# Nanobody variants against a SoFic-like protein

The target was the adenylyltransferase SoFic-like C-terminal domain-containing protein from Alphaproteobacteria.

Target sequence: MNAGEASVATEARGVAQTAKDTLALIEGMRVLMADYKQRIRADHPKGYSQDLLNELFRHPYTRIKYVEQELGVSRPTATKYLDTLAAAGFLDKQRIGRNNYYMNQRLVALFVDGAA

Starting nanobody (VHH), numbered sequentially along the chain: QVQLVESGGGLVQAGGSLRLSCAASGRLFYLMIVGWYRQAPGKQRELVAAIMPDGDTDYGDFVKGRFTISRGNAKNTVYLQMNSLSVEDTAVYYCAAGRARRYYFDLYNESDYDYWGQGTQVTVSS

No affinity experiment stands behind what follows: the structures and the binding outcomes are all predictions.

1. We began in CDR3 of the binder with F105R, after which predicted binding of the target deteriorated. In the starting design, our first parent sequence, F105 rested against target I96. With arginine there, the binder could not be placed on the target with confidence, so we had no new contacts to inspect. A flexible, charged side chain was probably a poor partner for the hydrophobic isoleucine. We kept the phenylalanine.

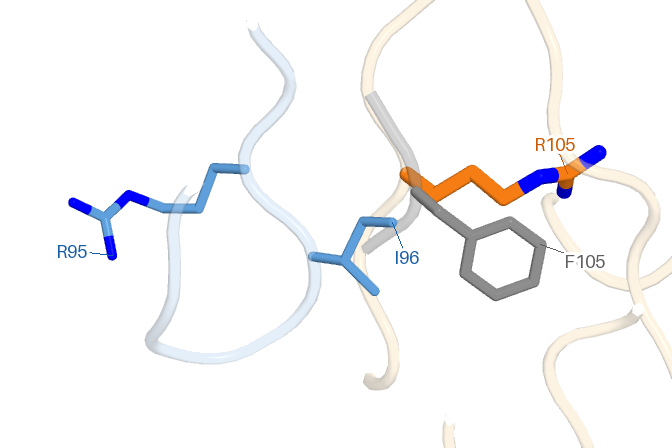
F105R laid onto the starting design's pose near target R95 and I96, with the old side chain in gray, the new one in orange and target residues in blue. Only one of the repeated predictions is pictured each time, with dashes for its possible hydrogen bonds; only those that persist from model to model count as bonds in the text.

2. Following D58Y, in CDR2, computed affinity decreased relative to the parent sequence. Binder D58 had formed a salt bridge with target R98, and the variant gave no reliable model of the complex. Tyrosine removed the negative charge and added bulk, either of which could have been the trouble. D58 stayed.

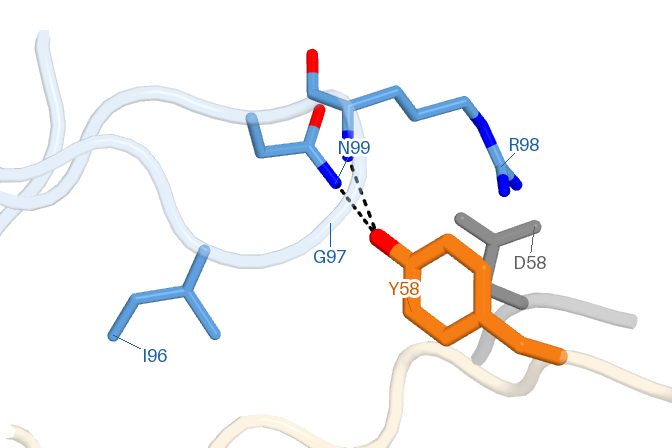
D58Y beside target I96, G97, R98 and N99.

3. With D56R, two positions away, the binder was predicted to bind far less strongly. Its aspartate had made a salt bridge with target R63 and a hydrogen bond to target N99. How the variant would sit on the target was uncertain, but in the original arrangement the mutation would have brought two arginines together, plausibly turning attraction into repulsion. The parent sequence stood.

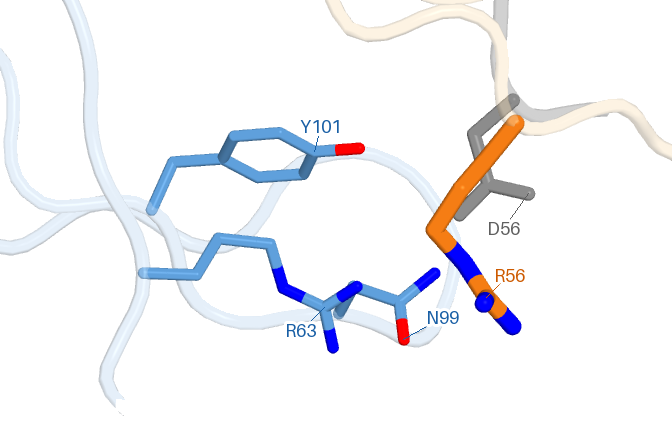
D56R with target R63, N99 and Y101.

4. Introduced into the parent sequence, the CDR2 mutation P53V produced a gain in predicted binding. Proline had packed against target Y61 and made a backbone hydrogen bond to it. Valine gave up that bond but touched both Y61 and Y101 of the target.

CDR3 adjusted too. Binder A100 moved from target M103 to Q94, binder R101 lost its backbone hydrogen bond to Q94, and binder Y103 gained a backbone-to-backbone hydrogen bond with target R95. A branched hydrophobic side chain seemed to suit the target's aromatic rings, although the shift in CDR3 may also have contributed. We carried P53V forward.

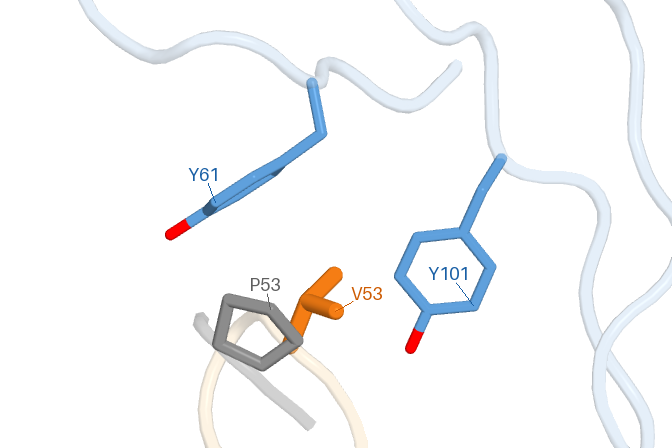
P53V next to target Y61 and Y101.

5. Next came L28F, in CDR1, and modelled binding remained comparable. Leucine had leaned on target V112, while phenylalanine reached both F111 and V112. Elsewhere, binder R102 picked up a backbone hydrogen bond to target Q94. The added contacts brought no evident advantage, a reminder that touching more of the target need not improve a design. The mutation was not adopted.

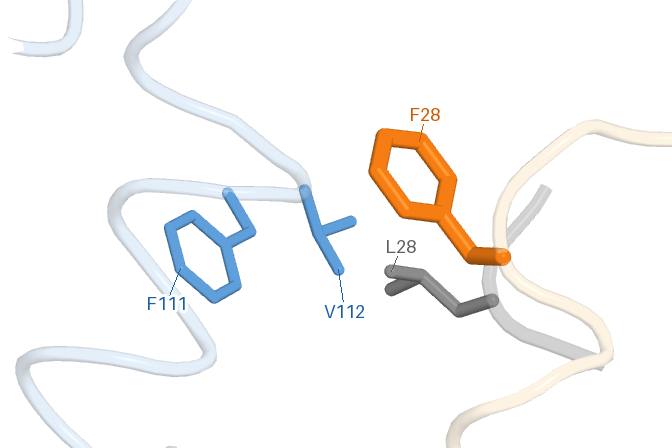
L28F alongside target F111 and V112.

6. Following Y103S, in CDR3, predicted affinity increased over that of the parent sequence. Tyrosine and serine made the same main-chain hydrogen bond with the backbone of target R95, an interaction that did not require the ring. Meanwhile, binder L31 gained contact with target F111. One reading was that a smaller side chain let the binder settle more comfortably while preserving its pairing with the target strand. Y103S joined the parent sequence.

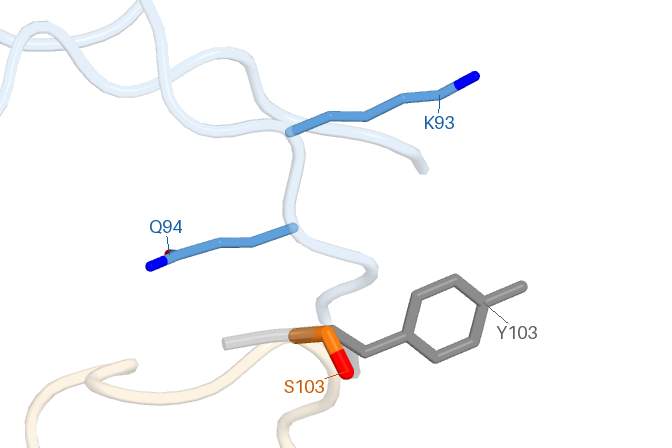
Y103S near target K93 and Q94.

7. With the neighboring mutation R102G, the binder was expected to bind more strongly. Arginine had only grazed target Q94, and glycine did the same, so the contacts did not explain the gain. Glycine may have eased the shape of the loop, or it may have helped to remove a positive charge near a stretch of the target rich in basic residues. We kept R102G as well.

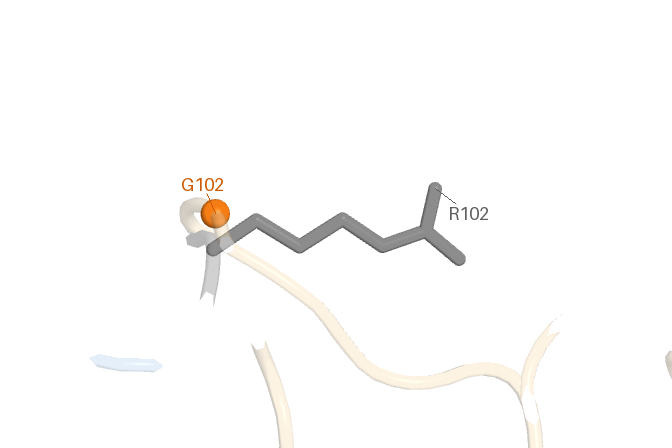
R102G, with no target residue close enough to be drawn.

8. Back at binder position 103, S103D produced no net change in computed binding. Aspartate preserved serine's backbone pairing with target R95, while placing its negative charge close to that of target D92. Any repulsion was apparently mild or offset. Both short side chains served here, consistent with a position that worked mainly through its backbone. Serine remained.

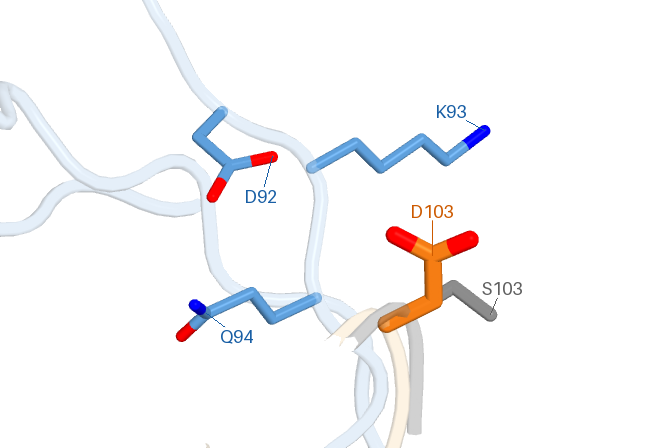
S103D with target D92, K93 and Q94.

9. After F105A, in CDR3, predicted binding deteriorated sharply. In the parent sequence at this point, F105 covered target I96 and its backbone was hydrogen-bonded to those of target R95 and G97. The alanine variant yielded no trustworthy binding arrangement. Alanine could in principle make the same backbone bonds, which suggested that the ring's packing helped hold this segment in place. We set the variant aside.

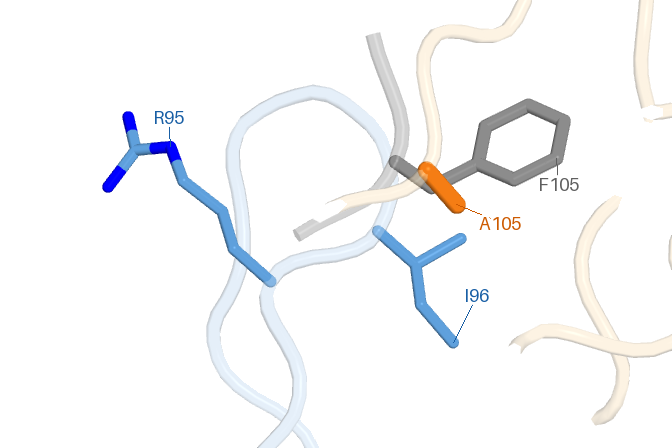
F105A beside target R95 and I96.

10. Following F105W at the same position, modelled affinity fell far below that of the parent sequence. Tryptophan still lay against target I96 and kept the backbone bond to R95, but the bond to G97 was gone, and binder A100 lost contact with target Q94. The larger ring probably nudged the loop out of alignment, so being aromatic was not enough. F105 was retained.

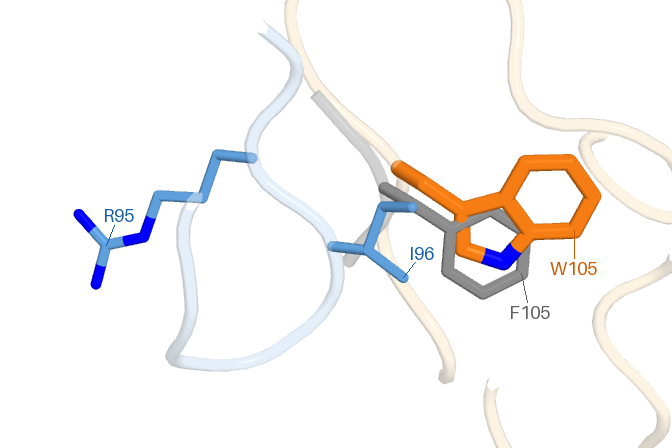
F105W beside target R95 and I96.

11. With M52F, in CDR2, the binder was predicted to hold the target much less strongly. Methionine had spanned target I96 and Y101. Phenylalanine kept Y101 but touched target N99 in place of I96. A flexible chain could presumably fit this space in a way that a rigid ring could not, and I96 again looked like an important partner. Methionine stayed.

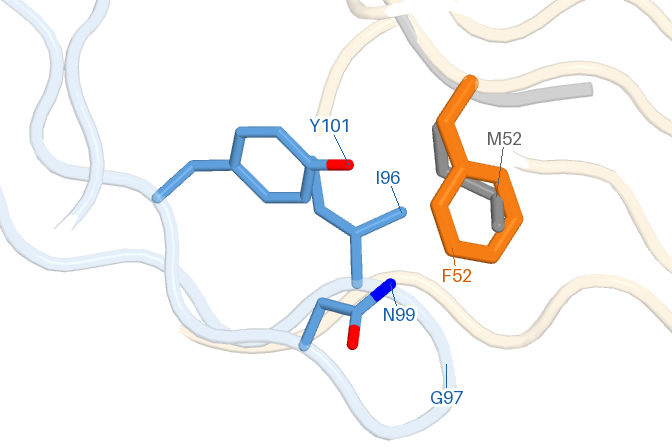
M52F among target I96, G97, N99 and Y101.

12. Introduced into CDR3 of the parent sequence, Y104F left predicted binding about where it was. Both rings lay against target R95, as aromatic faces often do with arginine. The tyrosine hydroxyl therefore appeared to contribute little, and with nothing gained by removing it, we continued with Y104.

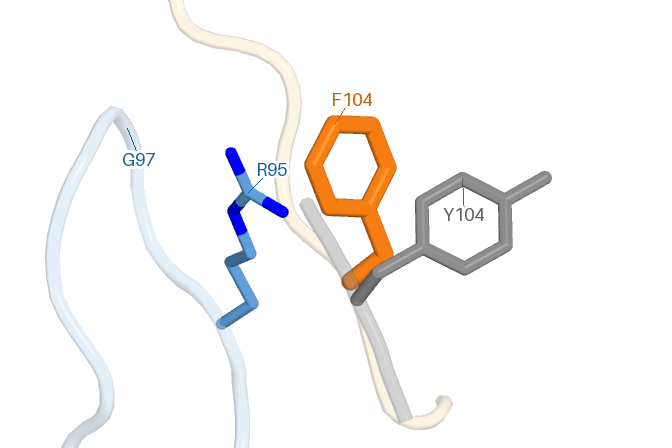
Y104F near target R95 and G97.

13. After Y30V, in CDR1, computed binding remained comparable. Tyrosine had touched target F111, whereas valine found no lasting contact with the target. That aromatic contact seemed dispensable, perhaps because binder L31 also covered F111. The parent sequence was unchanged.

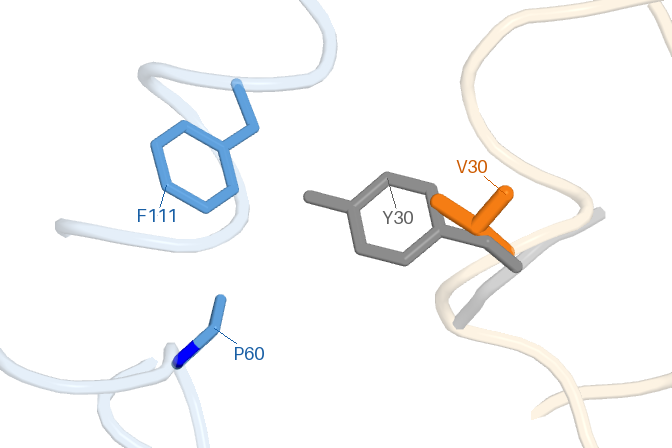
Y30V with target P60 and F111.

14. Following F105L, in CDR3, expected affinity decreased against the parent sequence. Leucine preserved the hydrophobic contact with target I96 and the backbone bond to R95, but lost the one to G97. A new backbone hydrogen bond from binder A100 to target Q94 did not make up the difference. Taken with arginine, alanine and tryptophan, this suggested that the site favored phenylalanine's particular size and flat shape, and F105 stayed.

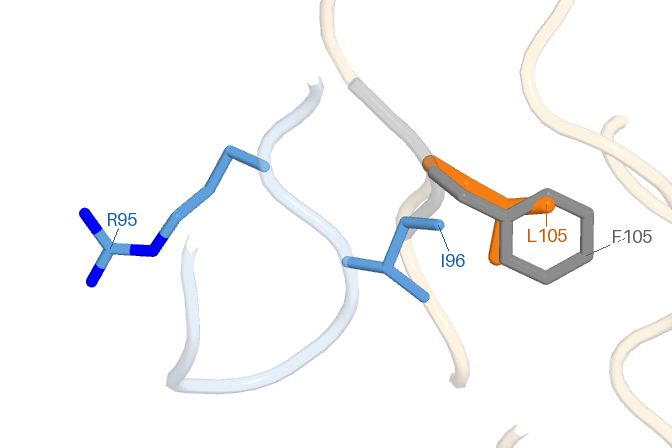
F105L beside target R95 and I96.

15. With L28G, in CDR1, the binder was predicted to bind more strongly. Leucine had packed against target V112, which glycine only brushed, so the contacts offered no direct explanation. Since the bulkier phenylalanine had been neutral in an earlier parent sequence, simple crowding seemed a less likely reason than the extra backbone freedom of glycine. L28G was carried forward.

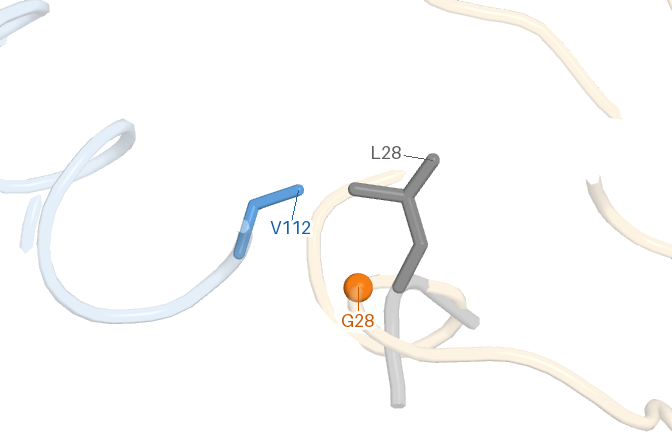
L28G next to target V112.

16. Introduced into CDR2, V53I produced no net change in modelled binding. Isoleucine kept valine's contacts with target Y61 and Y101 and also reached target M103, but the salt bridge between binder D58 and target R98 was lost. The gain and the loss may have cancelled out. We stayed with valine.

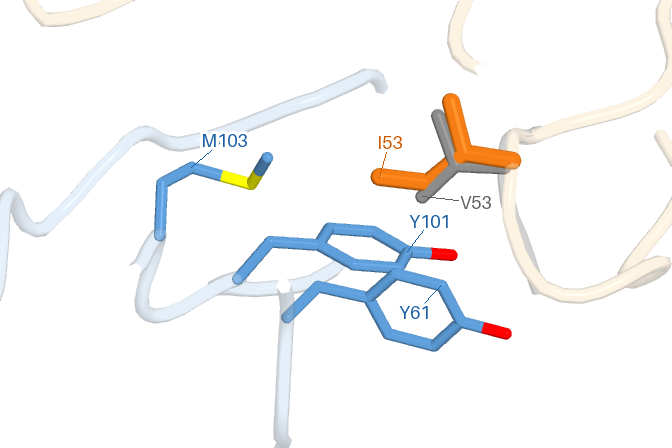
V53I with target Y61, Y101 and M103.

The best design overall carried L28G+P53V+R102G+Y103S. It was predicted to bind far better than the starting nanobody, and its interface was modelled with confidence.

Final sequence: QVQLVESGGGLVQAGGSLRLSCAASGRGFYLMIVGWYRQAPGKQRELVAAIMVDGDTDYGDFVKGRFTISRGNAKNTVYLQMNSLSVEDTAVYYCAAGRARGSYFDLYNESDYDYWGQGTQVTVSS

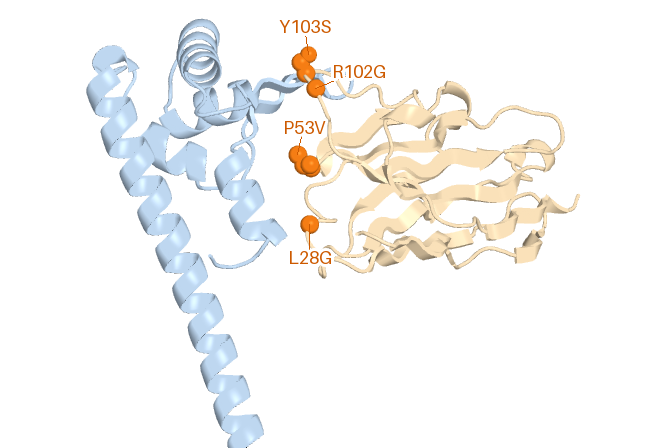
The whole final complex, with the target in pale blue, the binder in pale orange and the side chains that differ from the start as orange spheres.

So what did this target want from a binder? In CDR3, the predictions favored a segment running along a target strand and the adjoining loop, with the backbones of binder S103 and F105 paired to target R95, and F105 also to G97. Phenylalanine at 105, lying on target I96, outranked every replacement tried. Binder position 104 accepted either tyrosine or phenylalanine, 103 did best with a short side chain, and 102 did better with glycine than arginine. Binder A100 and L107 flanked this stretch, against target Q94 and G97 respectively.

In CDR2, the predictions favored flexible methionine at 52, across target I96 and Y101, and valine or isoleucine at 53, against target Y61 and Y101. They also favored aspartates at 56 and 58, facing target R63 and R98. Binder D54 engaged target R63, Y61, Y66 and Y101, though it was never varied. Neither were the hydrophobic binder residues L31, on target P60, V108 and F111, and I33, on target I96. Nearby, binder position 28 did best as glycine, and 30 did not need its ring.

The changes to avoid, on these predictions, were a positive charge at binder position 56, tyrosine in place of the acid at 58, a rigid ring at 52, and a smaller, larger or charged substitute for F105.